Reshaping a nanobody against a Chloroflexota pyridoxamine 5'-phosphate oxidase N-terminal domain-containing protein

Target sequence: MTSQLSDWARQFLHELHYAVLSTLNPDGSAQLTTMWYVLGDDATIIMSTLTHVRKVKNLRRDARIAICVPDGNRYVSLSGQASICEEQSRVRRDIEQLVQRYVPDEAARPQTVELLFGQGRVSLHFTPEKVTEFSL

Starting nanobody (VHH) sequence: QVQLVESGGGMVQPGGSLRLSCAASGFISSNDILSWVRRAPGKGPEWVSVIRLINGKISYADSVEGRFTISRDNAKNTLYLQMNSLKPEDTALYYCARLAVSEDIVRYYWGQGTQVTVSS

A model of the two together, with the target as the first chain:
């Protein structure tokens, strides 16, 4: 059931962008939030958020997840089924990957990881099942 | 739209003192981390000092501990670095940095920097 990302989509997702994350509320409506992400080597999308937020509650009930990664006239949309990781060593490693991607100052990274990990976080993972891409 | 503007750099003799300022414009959250970072000629960035706004916890690099003091004036939205007992190896471009932290996003901002030169 795994979709294969094109070379263009892989390159686009590796560029520094933010995603819009969609999860499903109990009434079936979408909750949209901005979300940082990293594309893993196995094409898994990795994200980090606080343990007790609405989007996590939504995903525990209904694992359907989507992101849209826009950049002007270009975008990639991905959807699939989320898993929520609470295993602390993996949660920390995922934070480290995200911090390495989004914090360019290497000297700031260790303290950023400690702050974020100390907040009580989960990882959100999914492998894209559907892919839409657009480039002018 | 947060901007960070450093000032207070200059030339000083070894053993001297300087006080750097970093004026922040725009919103600063209590979850943010503010820091001083320096870049010596031909070298990469080296963190100097950091303050976590949520609890006021301060940390220093070993190379400056005991000589440098970070502080903040919330009313003026300004970060300071008091540098005492300056050494030639402290010569660098000093800039302040802000890590903006939310539940789902981390963004990093830094200023243009202010030059500190320690020489006889």
């Amino acid at each position: 059931m795994t979709s294969q990302l094109s070379d263009w989509a892989r390159q686009f997702l590796h560029e520094l962008h933010y995603a819009v994350l969609s999860t499903l509320n109990p009434d079936g409506s979408a909750q949209l939030t901005t979300m940082w992400y990293v594309l893993g080597d196995d094409a898994t999308i990795i994200m980090s958020t606080l343990t007790h937020v609405r989007k996590v509650k939504n995903l525990r009930r209904d694992a359907r997840i989507a992101i849209c990664v826009p950049d002007g006239n270009r975008y990639v949309s991905l959807s699939g089924q989320a898993s929520i990781c609470e295993e602390q060593s993996r949660v920390r490693r995922d934070i480290e990957q995200l911090v390495q991607r989004y914090v360019p100052d290497e000297a700031a990274r260790p303290q950023t990881v400690e702050l974020l990990f100390g907040q009580g976080r989960v990882s959100l993972h999914f492998t894209p099942e559907k892919v839409t891409e657009f480039s002018l | 739209q947060v901007q960070l503007v450093e000032s207070g750099g200059g030339m000083v003799q070894p053993g001297g003192s300087l006080r750097l300022s970093c004026a922040a414009s725009g919103f600063i959250s209590s979850n943010d981390i503010l820091s001083w970072v320096r870049r010596a000629p031909g070298k990469g960035p080296e963190w100097v000092s950091v303050i976590r706004l949520i609890n006021g916890k301060i940390s220093y690099a070993d190379s400056v501990e005991g000589r440098f003091t970070i502080s903040r004036d919330n009313a003026k939205n300004t970060l300071y670095l008091q540098m005492n007992s300056l050494k030639p190896e402290d010569t660098a471009l000093y800039y302040c940095a802000r890590l903006a932290v939310s539940e789902d996003i981390v963004r990093y901002y830094w200023g243009q920097g202010t030059q500190v030169t320690v020489s006889s």

The site on this oxidase-domain protein spans helices, strands and loops. One side is largely helical, running from target Val103 and Pro104 through Gln111 and Thr112 to Leu115 and Leu116, and meets all three of the binder's CDR loops and some framework. The other side includes target Tyr18, Met35, Trp36, Thr49, Leu50, Lys55 and Arg121, and receives CDR3.

Both chains are numbered sequentially, without an antibody scheme. All structures and binding outcomes here are computed predictions, and none comes from an experiment. Each mutant is compared with the parent, the best design so far, and its replacements carry forward only if it improves on that parent.

1. I33N + R52S + D104L + Y108I has a strongly negative predicted effect. The mutant cannot be placed reliably on the target. In the parent, CDR3 Asp104 forms a salt bridge with target Lys55 and hydrogen bonds with Thr49 and Trp36. Leucine has no charge to offer Lys55, a plausible cost, although the other replacements may share the blame.

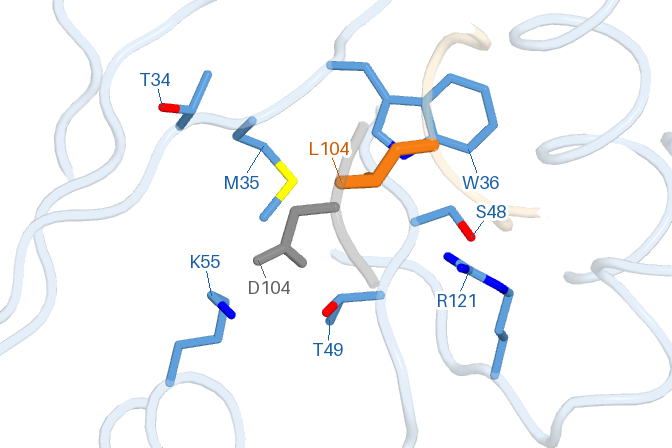
D104L laid onto the parent's pose near target Trp36, Thr49 and Lys55, with the old side chain gray, the new one orange and target residues blue. Each close-up shows one of several predicted models, with close polar atoms joined by dashes; the description keeps to bonds found in a majority of the models.

2. For I105S + R107F, the predicted effect is negative. Both original CDR3 side chains rest against target Tyr18, and binder Ile105 also reaches target Thr34. With no dependable model of the new complex, the contacts cannot show which replacement is responsible.

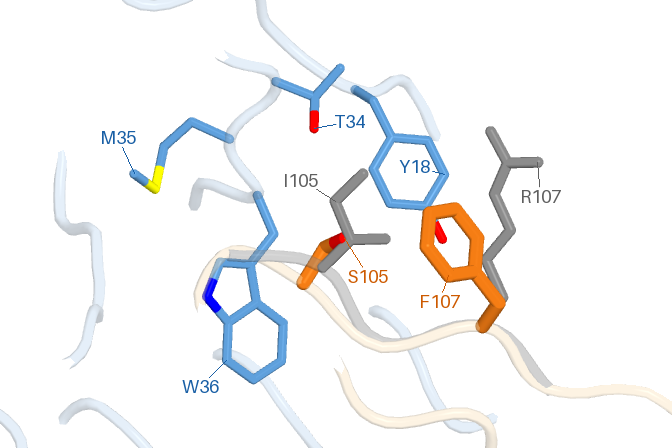
I105S + R107F beside target Tyr18, Thr34 and Trp36.

3. N31V + R107F is predicted to have a strongly negative effect. The parent's CDR1 Asn31 only grazes target Leu115, while its Arg107 lies against target Tyr18. Both become hydrophobic, but the mutant's placement is uncertain, leaving the size of the loss unexplained.

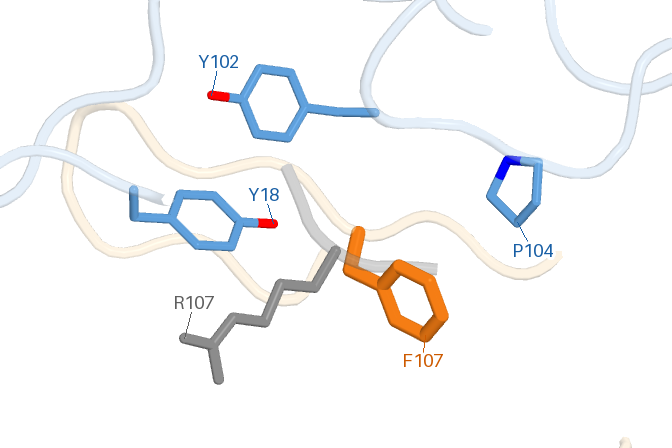
R107F with target Tyr18, Tyr102 and Pro104.

4. The predicted effect of R52N + L99D is strongly negative, and no reliable binding arrangement emerges. Binder Arg52 in CDR2 only brushes the target helix, whereas CDR3 Leu99 sits against target Val103 and Thr112. Putting a carboxylate into that mostly nonpolar spot is the likelier problem, since burying a charge strips away its water.

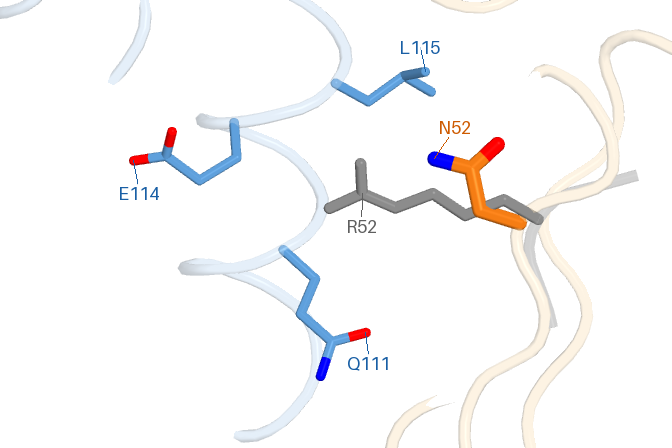
R52N laid onto the parent's pose beside target Gln111, Glu114 and Leu115.

5. R52P + I54W + I105G + R107F has a positive predicted effect and becomes the parent. In CDR2, Pro52 settles against target Gln111, and Trp54 covers target Gln111 and Leu115 where isoleucine made no lasting contact. Binder Asn55 gains a hydrogen bond to that glutamine. In CDR3, Gly105 gives up packing against target Tyr18 and Thr34, while Phe107 maintains the Tyr18 contact. Better coverage of the helix may drive the gain, though no replacement is isolated.

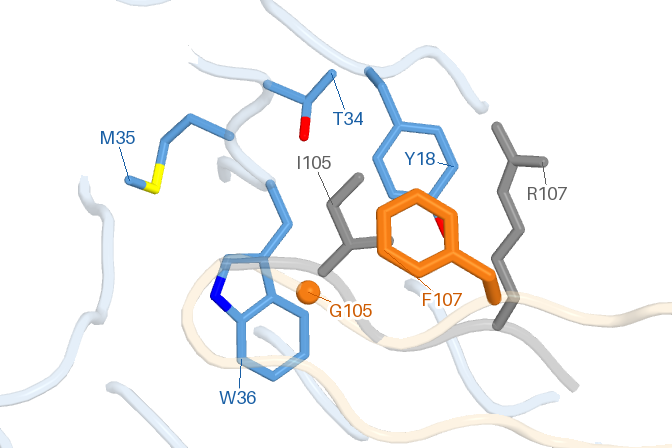
I105G + R107F near target Tyr18, Thr34 and Trp36.

6. With P52R + W54I + V101I + F107L, the predicted effect is strongly negative. The restored binder Arg52 leans on target Leu115, which Ile54 hardly reaches, and binder Asn55 loses its hydrogen bond to target Gln111. CDR3 Ile101 and Leu107 keep their predecessors' partners, so the CDR2 reversals look the more probable cause.

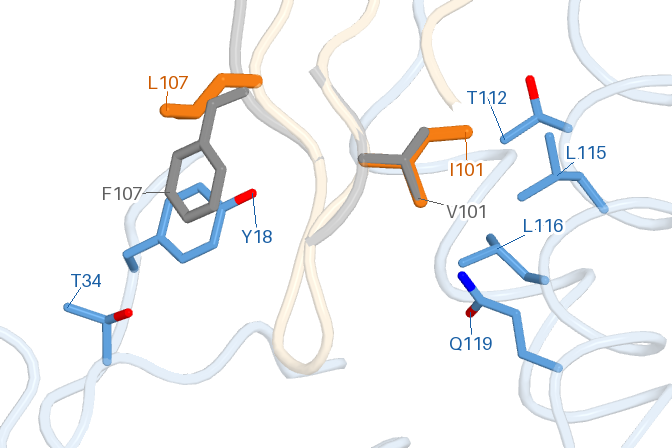
V101I + F107L with target Tyr18, Leu115 and Leu116.

7. S59H + L99E + S102R + D104N gives a strongly negative predicted effect, with no trustworthy pose. Binder Glu99 brings charge to a position facing target Val103, binder Arg102 may repel target Arg121, and neutral binder Asn104 cannot keep the salt bridge to target Lys55. Any of these could matter, whereas binder Ser59 had only skimmed target Ala107.

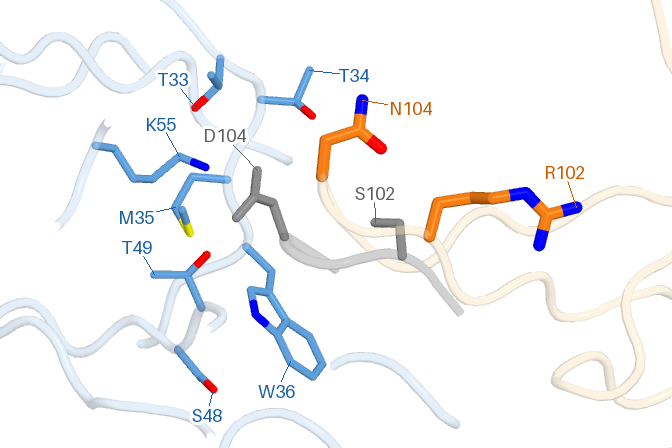
S102R + D104N laid onto the parent's pose near target Trp36, Thr49 and Lys55.

8. A negative effect is predicted for W54P + F107L. Binder Pro54 loses the tryptophan's hold on target Gln111 and Leu115, and neighboring Asn55 loses its hydrogen bond. Binder Leu107 makes no steady contact with target Tyr18 here. Both replacements remove a broad aromatic face, which suggests that at least one of the rings is useful.

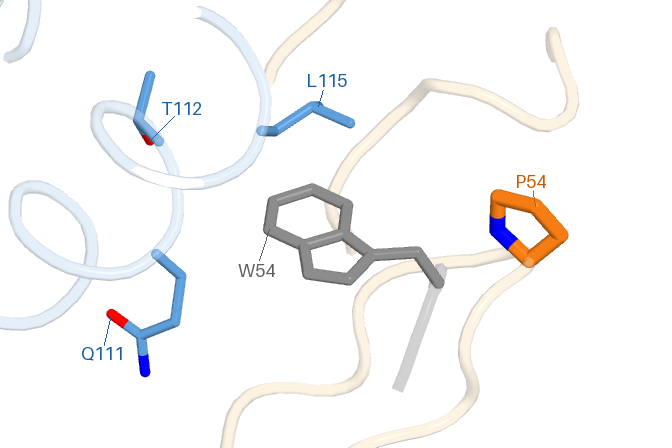
W54P opposite target Gln111, Thr112 and Leu115.

9. V106W + F107V is strongly negative in its predicted effect. The parent's Val106 nestles against target Trp36 and Tyr102 and makes a backbone hydrogen bond to Tyr18. Tryptophan may be too large for that space, and binder position 107 also loses its ring, but the mutant's pose is too uncertain to confirm either explanation.

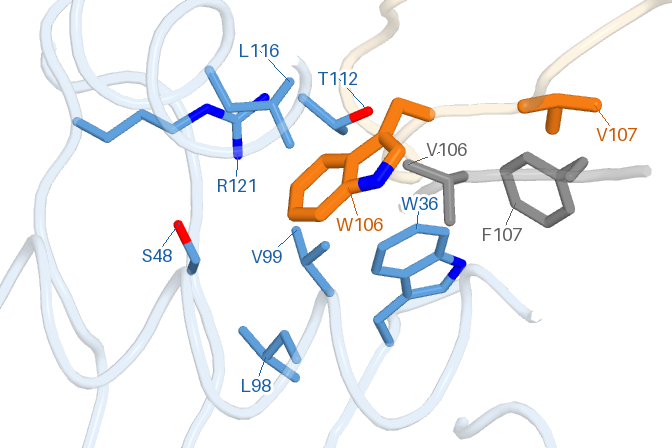
V106W + F107V among target Trp36, Thr112, Leu116 and Arg121.

10. For W54F + E103Q, the predicted effect is about neutral, so the parent stays. Binder Phe54 covers target Gln111 and Leu115 as tryptophan does. Binder Gln103 loses the salt bridge to target Lys55 but retains the Leu50 packing and the backbone hydrogen bond to Arg121. Unless the changes offset each other, a smaller ring suffices and this salt bridge is dispensable.

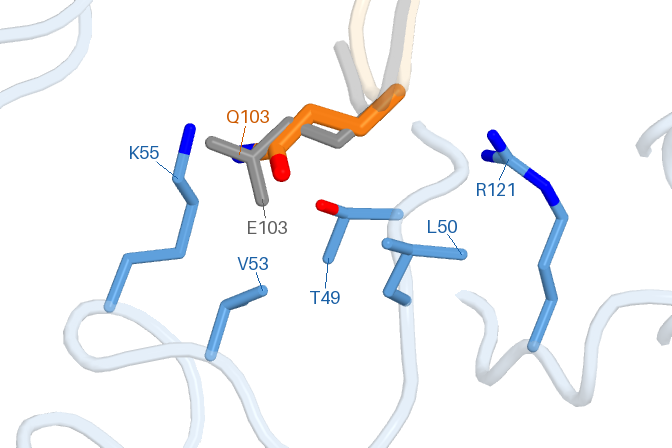
E103Q beside target Leu50, Lys55 and Arg121.

11. V101L + E103P + F107K + Y108L has a negative predicted effect. Binder Leu101 meets target Thr112 instead of Leu115 and Leu116, and binder Lys107 scarcely reaches target Tyr18. Unchanged CDR3 residues suffer too: Ser102 loses its backbone hydrogen bond to target Arg121, and Val106 leaves target Trp36. The loop appears to sit less well, despite new contacts elsewhere.

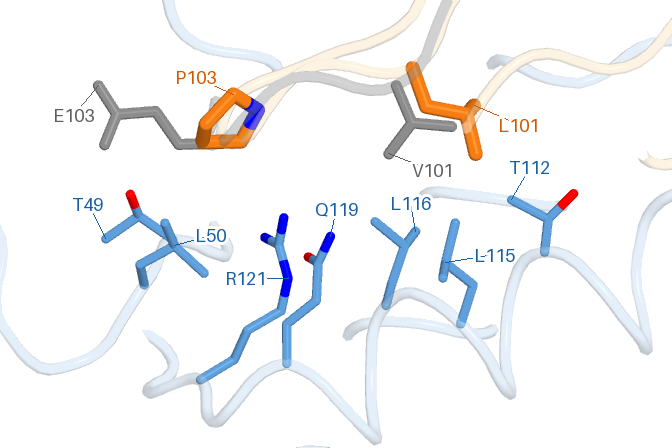
V101L + E103P with target Leu50, Thr112, Leu115 and Arg121.

12. The predicted effect of L99V + E103I is positive, and both replacements carry forward. Binder Val99 still touches target Val103. Binder Ile103 gives up the salt bridge but keeps its contacts with target Leu50 and Arg121, and a hydrophobic side chain plausibly suits that leucine better. CDR1 also engages further, with Ile33 against target Gln111 and Thr112 and Ser35 hydrogen bonding to target Asp105. Either replacement could account for the gain.

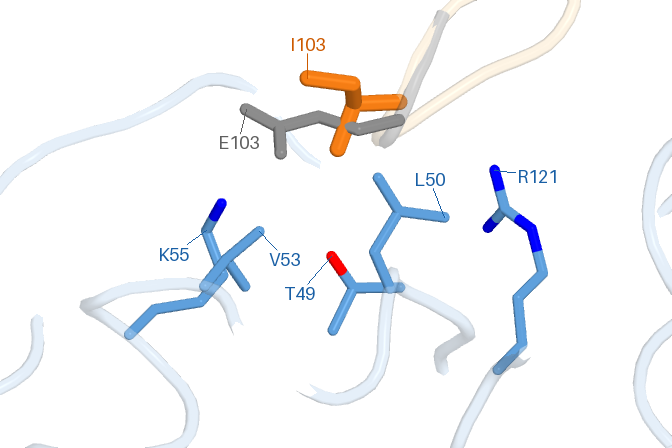
E103I near target Leu50, Val53, Lys55 and Arg121.

13. V99L + I103E + G105I + F107R, which restores the starting CDR3, has a negative predicted effect. Binder Ile105 regains target Tyr18 and Thr34, but the contacts just acquired by binder Ile33 and Ser35 disappear. CDR3 side chains may therefore influence how CDR1 sits on the target.

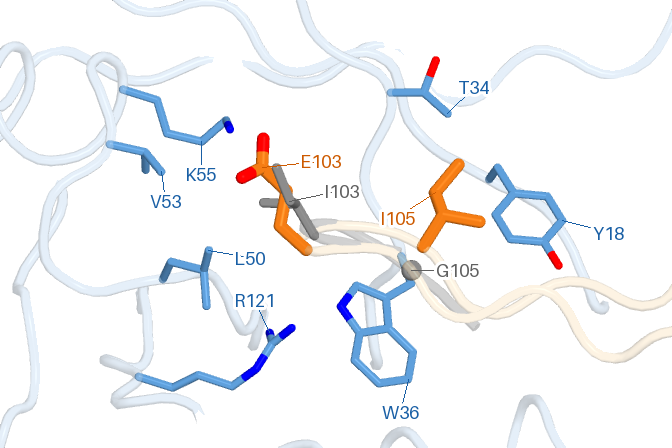
I103E + G105I with target Tyr18, Thr34, Leu50 and Arg121.

14. For N31H + W54L + V99T + I103E, the prediction is a strongly negative effect. Binder Leu54 loses touch with target Gln111 and Leu115, although binder His31 still reaches Leu115. Binder Thr99 brings a hydroxyl toward nonpolar target Val103. The missing ring and the added polarity are reasonable suspects, and the renewed salt bridge from binder Glu103 to target Lys55 does not rescue the mutant.

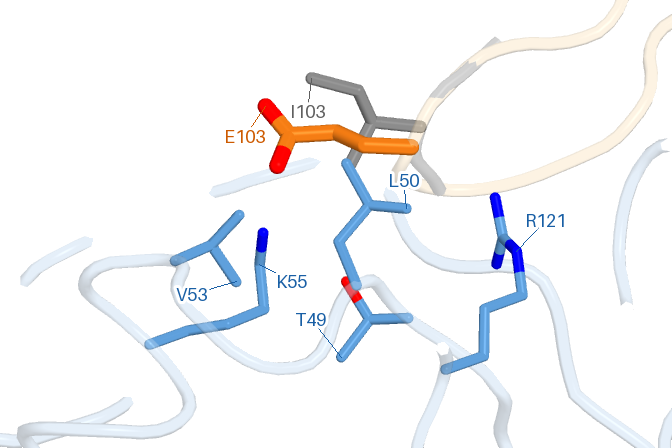
I103E beside target Thr49, Leu50, Lys55 and Arg121.

15. N31Y + K57E is predicted to have a negative effect. Binder Tyr31 lies against target Leu115 as asparagine does, and binder position 57 only brushes target Gln111 with either charge. These contacts do not explain the decline.

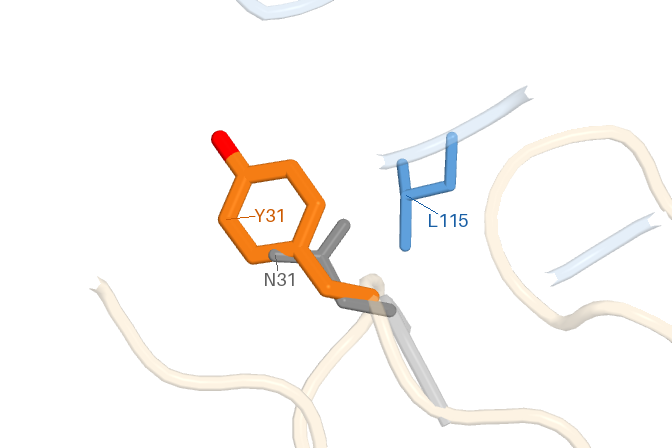
N31Y next to target Leu115.

16. With L53S + G105S, the predicted effect is positive, making this mutant the parent. Binder Ser105 rests against target Tyr18, where glycine only grazed Trp36. Binder position 53 has no stable target contact before or after, but nearby Lys57 gains a backbone hydrogen bond to target Gln111. The benefit could come from the new packing, an adjustment of CDR2, or both.

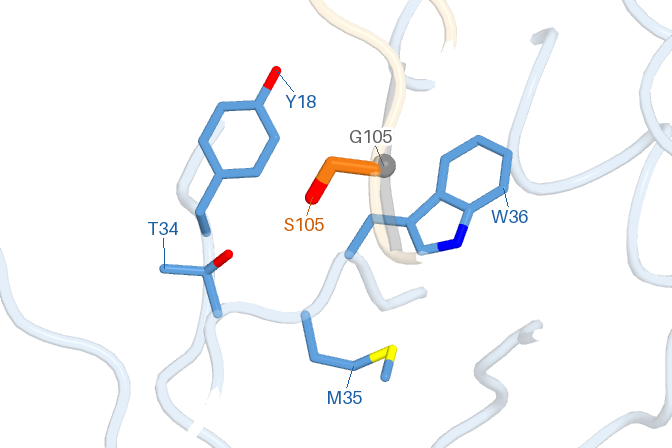
G105S near target Tyr18, Thr34 and Trp36.

17. I103L + V106F has a strongly negative predicted effect and yields no convincing pose. The parent's Val106 fits against target Trp36 and Leu116. As with tryptophan earlier, an aromatic ring may overfill this space, although the altered branching at binder position 103, beside target Leu50, could also contribute.

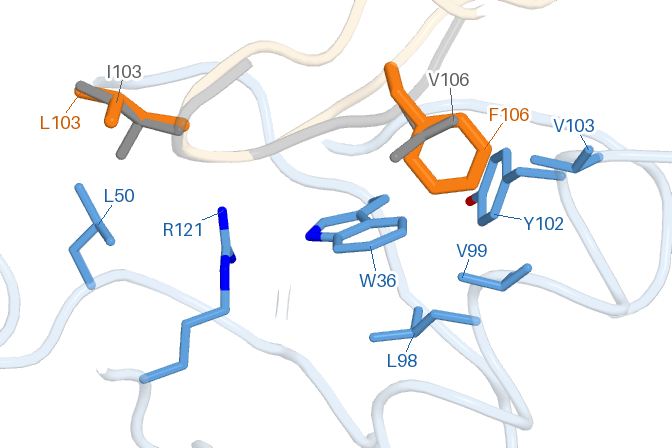
I103L + V106F among target Trp36, Leu50, Tyr102 and Arg121.

The best design overall is mutant 16: QVQLVESGGGMVQPGGSLRLSCAASGFISSNDILSWVRRAPGKGPEWVSVIPSWNGKISYADSVEGRFTISRDNAKNTLYLQMNSLKPEDTALYYCARVAVSIDSVFYYWGQGTQVTVSS

It carries R52P + L53S + I54W + L99V + E103I + I105S + R107F relative to the start. Their combined predicted effect is strongly positive, and confidence in the modelled interface is moderate.

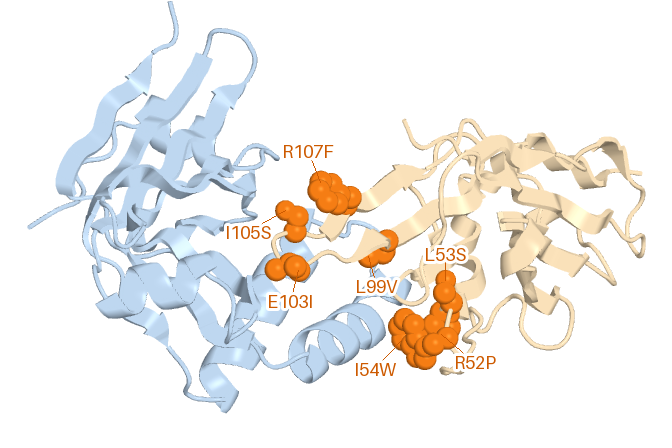
The whole final complex, with the target pale blue, the binder pale orange and side chains that differ from the start as orange spheres.

The predictions favor a CDR3 that combines polar anchoring with compact hydrophobic packing. Binder Asp104 pairs with target Lys55 and hydrogen bonds to Thr49 and Trp36, while binder positions 102 and 103 make backbone hydrogen bonds to target Arg121. Around these anchors, the favored binder residues are Val99 against target Val103, Val101 against target Leu115 and Leu116, Ile103 against target Leu50, and Val106 against target Trp36. Binder Ser105 and Phe107 meet target Tyr18, but their value seems to depend on context, since the same pair is unfavorable in the starting design.

Along the helical side, the predictions favor an aromatic ring at binder position 54 over target Leu115, with binder Pro52 and Ile33 against target Gln111. Binder Ser35 and Tyr108 meet the target loop at Asp105. The predictions disfavor mutants that remove binder Asp104, put an acidic or polar residue at 99, enlarge 106 to an aromatic, or take the aromatic ring from 54. Each of those replacements comes in company with others, so the individual preferences remain inferences.